Reshaping an antibody against ribosomal protein uL29

We start with an antibody Fv that sits against a helical, arginine-rich surface of large ribosomal subunit protein uL29 from Candidatus Komeilibacteria.

The target sequence: MKMREIKELTAKQISEKLSELRAQIRDMRFKIASQQTKNVRELRTVRKNIARMLTVQNTKHEEQEVKK

The starting design: VH: QVQLVQSGAEVKKPGSSVKVSCKASGGTLKNYGVSWVRQAPGQGLEWMGSILVNKGKTNYAQKFQGRVTITADESTSTAYMELSSLRSEDTAVYYCARDTDDFGYHWGQGTLVTVSS VL: DIQMTQSPSSVSASVGDRVTITCRASQGVDKFLNWYQQKPGKAPKLLIYAADKLESGVPSRFSGSGSGTDFTLTISSLQPEDFATYYCQQGYAGTTFGQGTKVEIK

Modelled complex:
């Protein structure tokens, strides 16, 4: 998901996406531990998307504090 | 912040079973992983197994495969660990731990299980 | 299974010393590496997550570094309350702890 697309999300939508991405990481780590998958590159992609979501979430919080 | 409250200390005889509970308050276990980790006196931390609560999927350490059963009840926000065929080497403090959103652990207070004749 | 090896097993140090503890994974764990502090009779306490991120409420004298297989916990200036046992933990594939490092008064 591109930064431009993430910036268009509401705070609620970002929170919901973070929950989904974190669930994906938990599931993938379980599958890796039980040898049900060896696709670890997807794990890195999900981590990057979490980082992008957190960056945008923090930016929106800072903008609210500045403009008040 | 989630708080994990475990059931009280237990004294057990060899050959019996123990079931330790771990109740979440101020948070939820839903959509999180719960792990059970034990620590024998003077020893390090030993992972026993984990459950992914919303899916009911479990992973067990090979050492405990066949003796440990980990379950969870989403409606009561409680996880359980049952260890069977107890022996003196199973004397330890048993911790439950829920993963964090940043993939660390929040820990329960621990439950001492003493196995003695 | 991913083996986690800590060094040293113990360190004797004085208040004010810089203490460095290392953790090595038998295979890459990306940044899924955590550090815990444990005092006798207490549950472990999370210090560092994602290899280098400080948990809320943890003093800034604690820092973590590393990625992949080699990781370091540093205490920049040891305080009396820092005498404890420290564990690394990988969360990449299941969960594995290092054997622990005891930090004690010299």
């Amino acid at each position: 998901m591109k930064m431009r697309e993430i910036k268009e999300l509401t705070a609620k939508q970002i929170s919901e996406k973070l929950s989904e991405l974190r669930a994906q990481i938990r599931d993938m780590r379980f599958k890796i531990a039980s040898q049900q998958t060896k696709n670890v590159r997807e794990l890195r992609t999900v981590r990057k998307n979490i980082a992008r979501m957190l960056t945008v979430q923090n930016t929106k919080h800072e903008e609210q504090e500045v403009k008040k | 912040q989630v708080q994990l409250v475990q059931s009280g200390a237990e004294v057990k005889k060899p050959g019996s079973s123990v079931k330790v509970s771990c109740k979440a308050s101020g948070g939820t276990l839903k959509n999180y992983g719960v792990s059970w980790v034990r620590q024998a006196p003077g020893q390090g931390l030993e992972w026993m197994g984990s459950i992914l609560v919303n899916k009911g999927k479990t992973n067990y350490a090979q050492k405990f495969q066949g003796r440990v059963t980990i379950t969870a009840d989403e409606s009561t926000s409680t996880a359980y660990m049952e260890l069977s065929s107890l022996r003196s080497e199973d004397t330890a403090v048993y911790y439950c731990a829920r993963d964090t959103d940043d993939f660390g652990y929040h820990w329960g207070q621990g439950t001492l299980v003493t196995v003695s004749s | 299974d991913i083996q986690m090896t800590q060094s040293p097993s113990s360190v004797s140090a004085s208040v004010g010393d810089r203490v460095t503890i290392t953790c090595r994974a038998s295979q890459g764990v990306d940044k899924f590496l955590n550090w815990y502090q444990q005092k006798p009779g207490k549950a472990p306490k999370l210090l560092i997550y994602a290899a280098d991120k400080l948990e809320s409420g943890v003093p800034s004298r604690f820092s973590g570094s590393g990625s992949g297989t080699d990781f370091t916990l540093t205490i920049s200036s040891l305080q009396p309350e820092d005498f404890a046992t420290y564990y690394c933990q990988q969360g990449y594939a299941g969960t594995t702890f290092g054997q622990g490092t005891k930090v004690e008064i010299k």

All structures and effects here are computed, and none is measured by experiment. Numbering is sequential along each chain. Antibody residues carry VH or VL, and unlabelled residues belong to the target.

At the centre, VH Asp99 and VH Asp101 form salt bridges with Arg26, the latter also with Arg22, while VH Phe103 lies against Arg22, Ile25, Arg26 and Arg29. The second VH loop gathers around Phe30 and offers lysines to Asp27. The VL loops cover Ile32, Val40 and Leu43, and VL Asp30 pairs with Arg44 and Arg47.

The first mutant changes VL leucine 33 to phenylalanine and VL tyrosine 92 to leucine. Predicted affinity increases, and both are carried forward. VL Leu92 covers Val40 and Leu43 as the tyrosine did, VL Phe33 makes no lasting target contact, and VL Ala93 loosens from Ile32. Leucine may suit this aliphatic patch, but either substitution could be responsible.

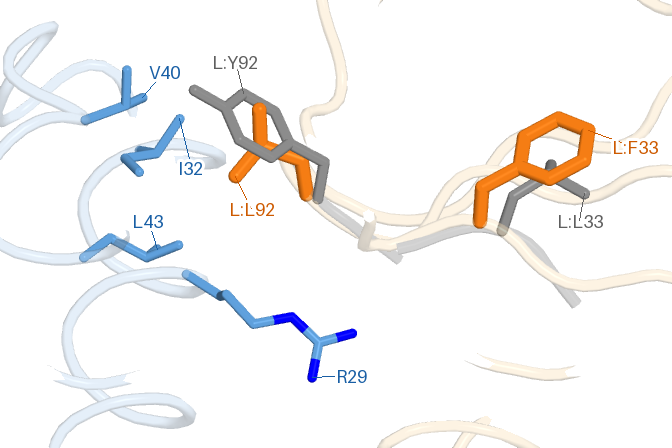
VL tyrosine 92 to leucine and VL leucine 33 to phenylalanine, with old side chains gray, new ones orange, and target Arg29, Ile32, Val40 and Leu43 blue. In every panel, a dashed line is a polar contact in that particular model; the description keeps to bonds found in a majority of the models.

Changing VL lysine 31 to arginine is predicted to be neutral, so lysine stays. Where lysine only grazes Arg47, arginine rests against it, and repulsion between the positive charges may cancel the added packing.

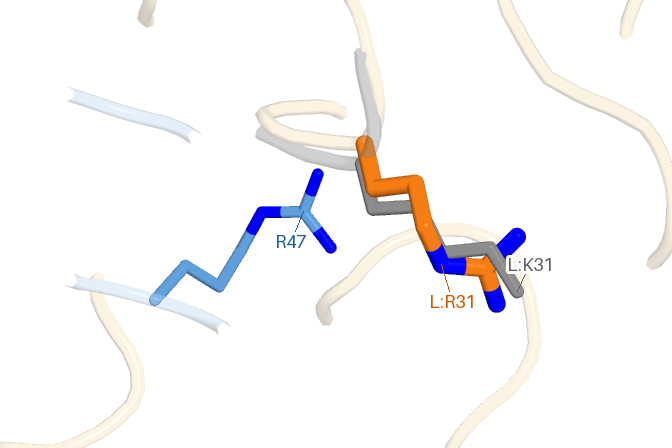
VL lysine 31 to arginine, with Arg47.

With VH phenylalanine 103 to tyrosine, predicted affinity decreases. The ring keeps Ile25 and Arg29 but leaves Arg22 and Arg26, and VH Asp101 loses its backbone hydrogen bond to Arg22. The site seems to accommodate an extra hydroxyl poorly.

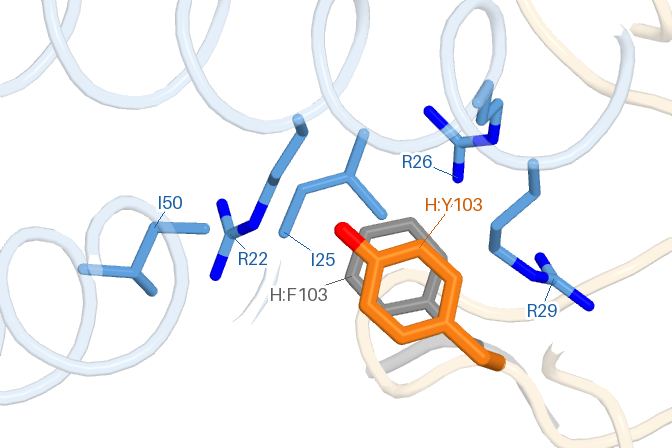
VH phenylalanine 103 to tyrosine, with Arg22, Ile25, Arg26 and Arg29.

Combining VH leucine 52 to aspartate with VH phenylalanine 103 to tyrosine is predicted to be deleterious. The aspartate gains a salt bridge to Arg26 but gives up Phe30, and the tyrosine again leaves Arg22 and Arg26, now reaching Arg47. The whole antibody shifts, and VH Lys55 parts from Asp27. The new charge pair apparently cannot repay these losses.

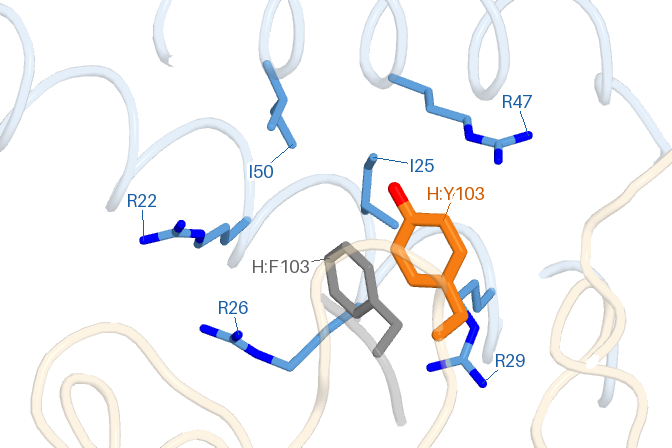
VH phenylalanine 103 to tyrosine, with Arg22, Ile25, Arg26, Arg29 and Arg47.

Next comes VH aspartate 99 to glutamate. Predicted affinity increases, making this the best design so far. Aspartate pairs with Arg26 alone, whereas glutamate bridges Arg26 and Arg29. One more methylene probably lets the same charge reach both arginines, outweighing some lost packing on Arg26 and between VL Asp30 and Arg44.

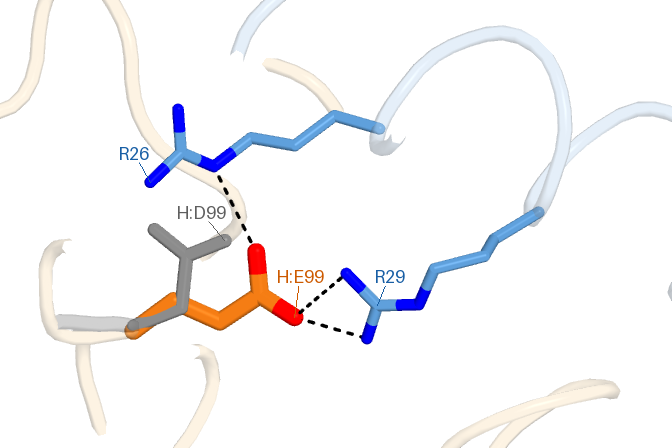
VH aspartate 99 to glutamate, with Arg26 and Arg29.

VH asparagine 59 to arginine, together with VL alanine 93 to proline, sharply decreases predicted affinity. Both add packing, the arginine on Ala33 and the proline on Arg29, Ile32 and Ala33. Yet VH Glu99 loses its bridge to Arg26, and VH Asp101 and VH Phe103 lose contacts with Arg22. Gains at the edge seem to come at the centre's expense.

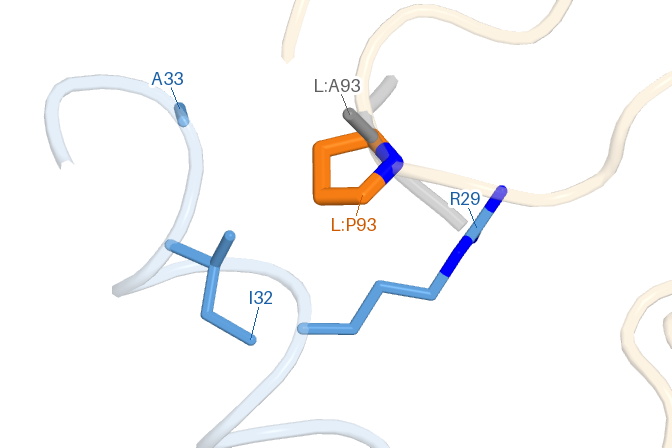
VL alanine 93 to proline, with Arg29, Ile32 and Ala33.

The substitution of VH tyrosine 32 to tryptophan is predicted to be deleterious. Either ring lies against Arg26, so the contacts do not explain the difference.

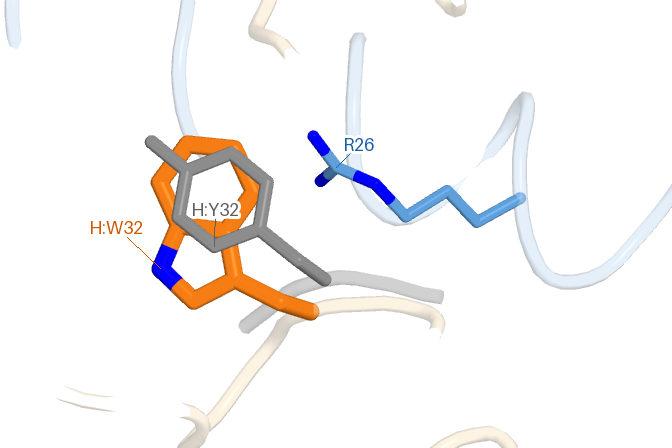
VH tyrosine 32 to tryptophan, with Arg26.

Another mutant pairs VH tyrosine 32 to histidine with VL alanine 93 to proline, and predicted affinity falls steeply. The antibody can no longer be placed reliably on the target. Both proline mutants fare badly, which may reflect a constrained loop backbone, though proline is never tested alone.

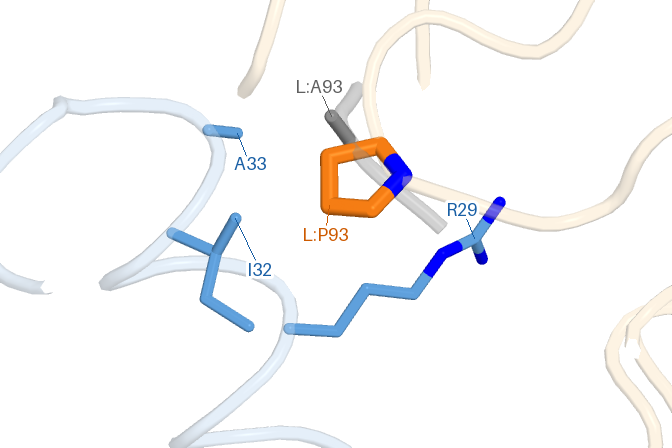
VL alanine 93 to proline, with Arg29, Ile32 and Ala33.

Taking VH aspartate 101 to alanine is predicted to be strongly deleterious. The packing and backbone hydrogen bond with Arg22 disappear, and alanine merely brushes Arg47 and Ile50. The aspartate probably helps hold this loop in position on the basic surface.

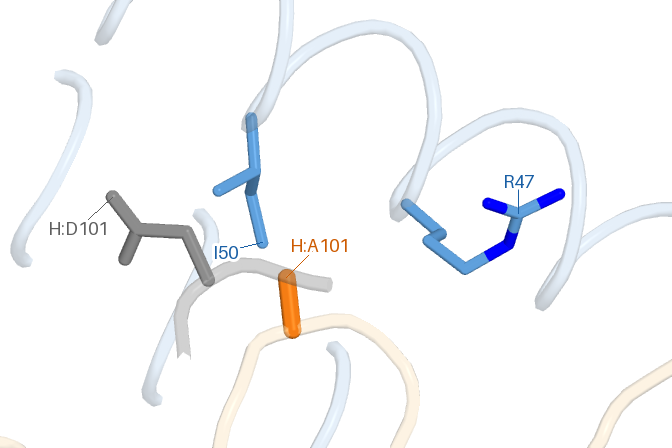
VH aspartate 101 to alanine, with Arg47 and Ile50 and the old binder laid onto the new pose.

Now we change VL aspartate 30 to glutamate and VL threonine 95 to leucine. The pair is predicted to be beneficial and joins the best design so far. Glutamate keeps the salt bridge to Arg44, drops the one to Arg47, and lays its longer chain against Val40 and Arg44. Nearby, VL Ala93 gains Ala33 and VL Leu92 releases Leu43. Neither residue at VL 95 holds a target contact, but an indirect contribution remains possible.

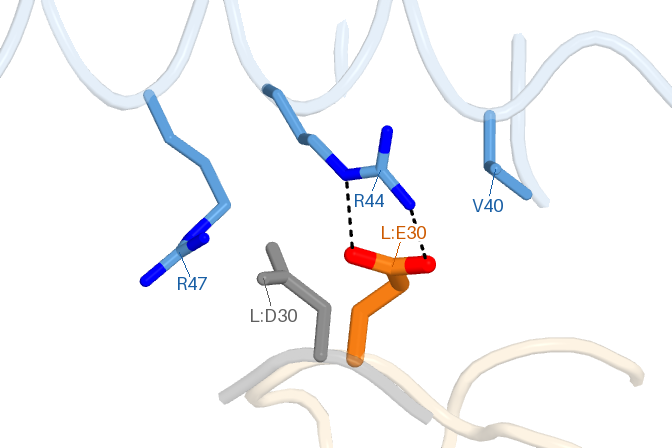
VL aspartate 30 to glutamate, with Val40, Arg44 and Arg47.

VH lysine 57 to asparagine plus VL lysine 31 to glutamine leaves predicted affinity about the same, and neither is kept. Asparagine still touches Phe30 but lacks the salt bridge to Asp27, while glutamine adds a hydrogen bond to Arg47. Loss and gain may balance.

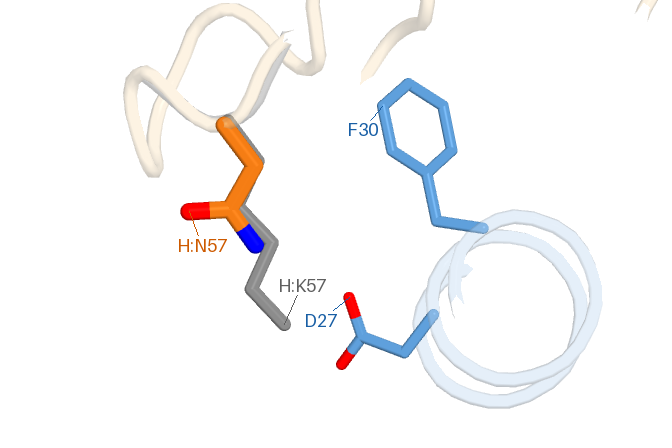
VH lysine 57 to asparagine, with Asp27 and Phe30.

For VH asparagine 31 to serine, the predicted effect is neutral, and asparagine remains. The hydrogen bond to Arg26 comes from the backbone, which serine supplies equally well.

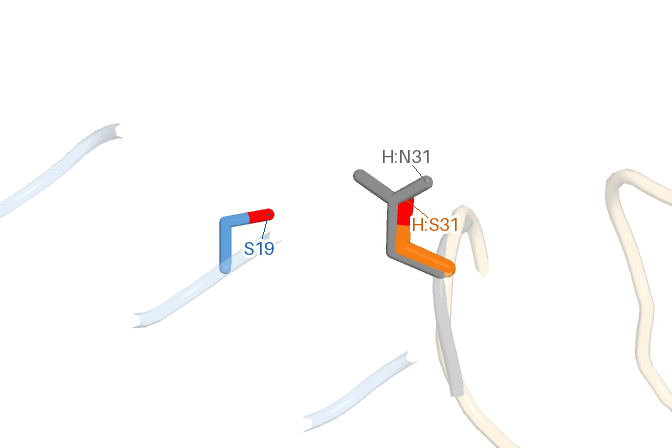
VH asparagine 31 to serine, with Ser19.

VH glutamate 99 to tyrosine brings a large decrease in predicted affinity. No dependable bound arrangement emerges. A bulky neutral ring presumably cannot replace the charge that joins Arg26 and Arg29.

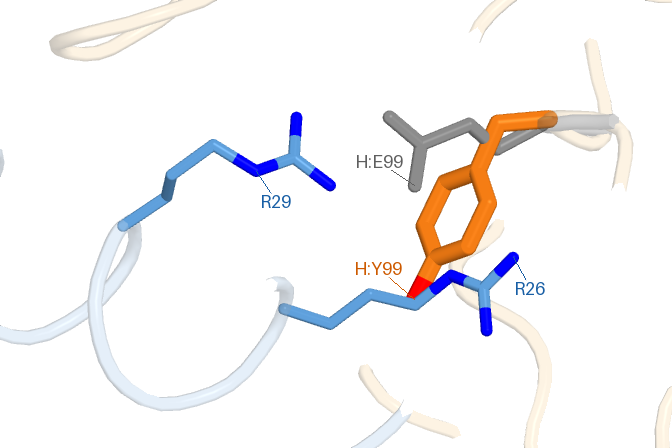
VH glutamate 99 to tyrosine, laid onto the earlier design's pose, with Arg26 and Arg29.

When we change VH asparagine 31 to glutamate and VH threonine 100 to tryptophan, predicted affinity decreases. Glutamate preserves its backbone hydrogen bond to Arg26, but tryptophan loses the one threonine made. That loss may matter more than the salt bridge VH Asp101 gains to the same arginine.

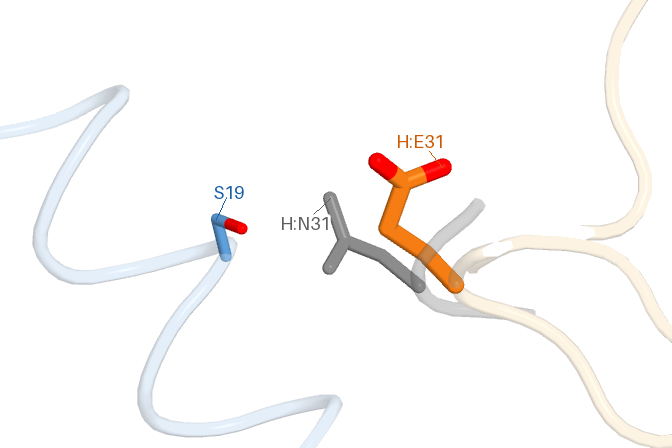
VH asparagine 31 to glutamate, with Ser19.

A mutant carrying VH threonine 100 to leucine and VL leucine 92 to tryptophan is predicted to be deleterious. Here the backbone bond to Arg26 survives, and tryptophan adds Leu43 to its contacts with Ile32 and Val40. However, VL Ala93 loses Ile32, and VH Lys57 approaches the target's like-charged Lys31. We cannot assign the cost to either substitution.

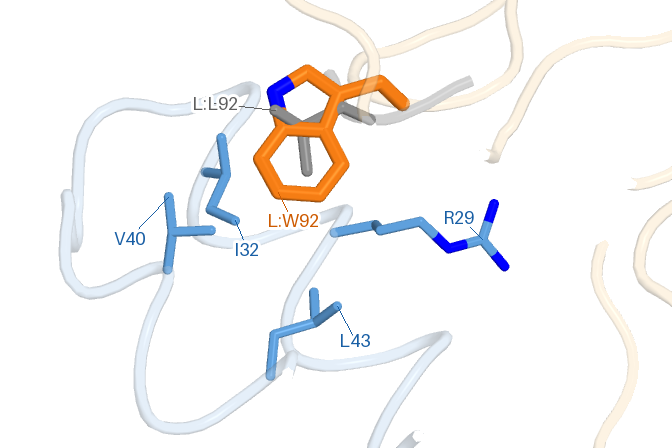
VL leucine 92 to tryptophan, with Arg29, Ile32, Val40 and Leu43.

With VH aspartate 101 to leucine and VH phenylalanine 103 to arginine, predicted affinity decreases greatly. The complex is too uncertain to read contacts from, but removing an acid and adding a base among target arginines is likely to be repulsive.

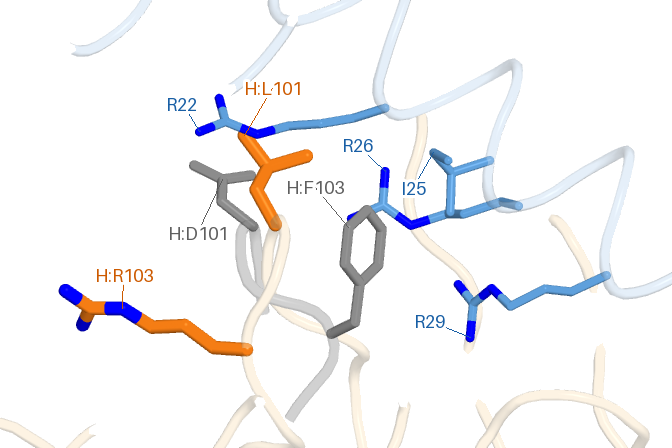
VH aspartate 101 to leucine and VH phenylalanine 103 to arginine, laid onto the earlier design's pose, with Arg22, Ile25, Arg26 and Arg29.

VH serine 50 to glycine, alongside VH phenylalanine 103 to methionine, is predicted to be highly deleterious. Glycine hardly reaches Phe30, and methionine keeps none of the ring's contacts. VH Lys57 also leaves Phe30, and VH Thr100 loses its bond to Arg26. Both replacements may be too flexible to preserve the fit.

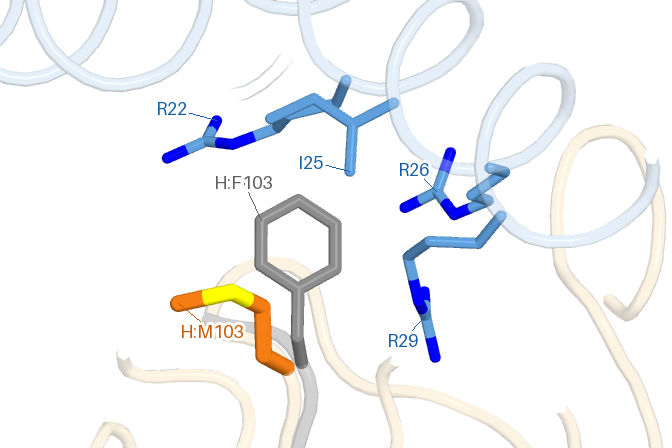
VH phenylalanine 103 to methionine, with Arg22, Ile25, Arg26 and Arg29.

Changing VH asparagine 59 to phenylalanine and VH aspartate 101 to glutamate lowers predicted affinity by a wide margin. The ring keeps Phe30 and adds Ala33, while glutamate still touches Arg22 but forms no salt bridge. VH Tyr32 loses Arg26, and VH Ser50 loses Phe30. The longer acid may fit poorly here, although bulk at VH 59 could also be responsible.

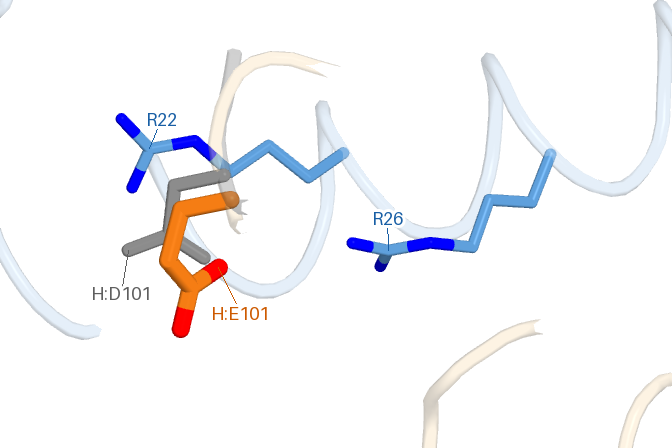
VH aspartate 101 to glutamate, with Arg22 and Arg26.

The best design overall carries VH Glu99 with VL Glu30, VL Phe33, VL Leu92 and VL Leu95. Its predicted affinity is far above that of the start, and its modelled interface is moderately confident.

Its sequence: VH: QVQLVQSGAEVKKPGSSVKVSCKASGGTLKNYGVSWVRQAPGQGLEWMGSILVNKGKTNYAQKFQGRVTITADESTSTAYMELSSLRSEDTAVYYCARETDDFGYHWGQGTLVTVSS VL: DIQMTQSPSSVSASVGDRVTITCRASQGVEKFFNWYQQKPGKAPKLLIYAADKLESGVPSRFSGSGSGTDFTLTISSLQPEDFATYYCQQGLAGLTFGQGTKVEIK

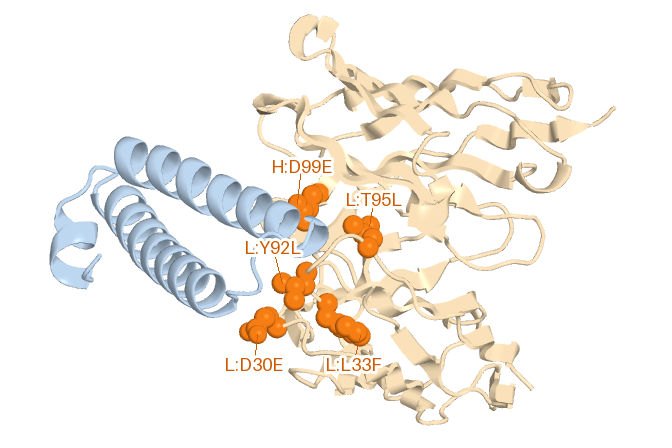
The final complex, with the target pale blue, the binder pale orange, and side chains that differ from the start as orange spheres.

So what does this target want? The predictions favor acids of suitable reach in the third VH loop: glutamate at VH 99 for Arg26 and Arg29, and aspartate at VH 101 for Arg22. They favor phenylalanine at VH 103 against Ile25 and the surrounding arginines, and tyrosine over tryptophan at VH 32. Around this centre, the preferred design keeps the second VH loop on Phe30, a leucine at VL 92 on Ile32 and Val40, and a glutamate at VL 30 beside Arg44, though those VL choices each arrive with a partner substitution.

Positions 31 of both VH and VL appear tolerant of modest changes. The predictions argue against removing the central acids or replacing VH Phe103 and, from paired substitutions only, against proline at VL 93 and bulk at VH 59 or VH 100. Extra contacts at the rim are not expected to pay when they loosen the hold on Arg22 and Arg26.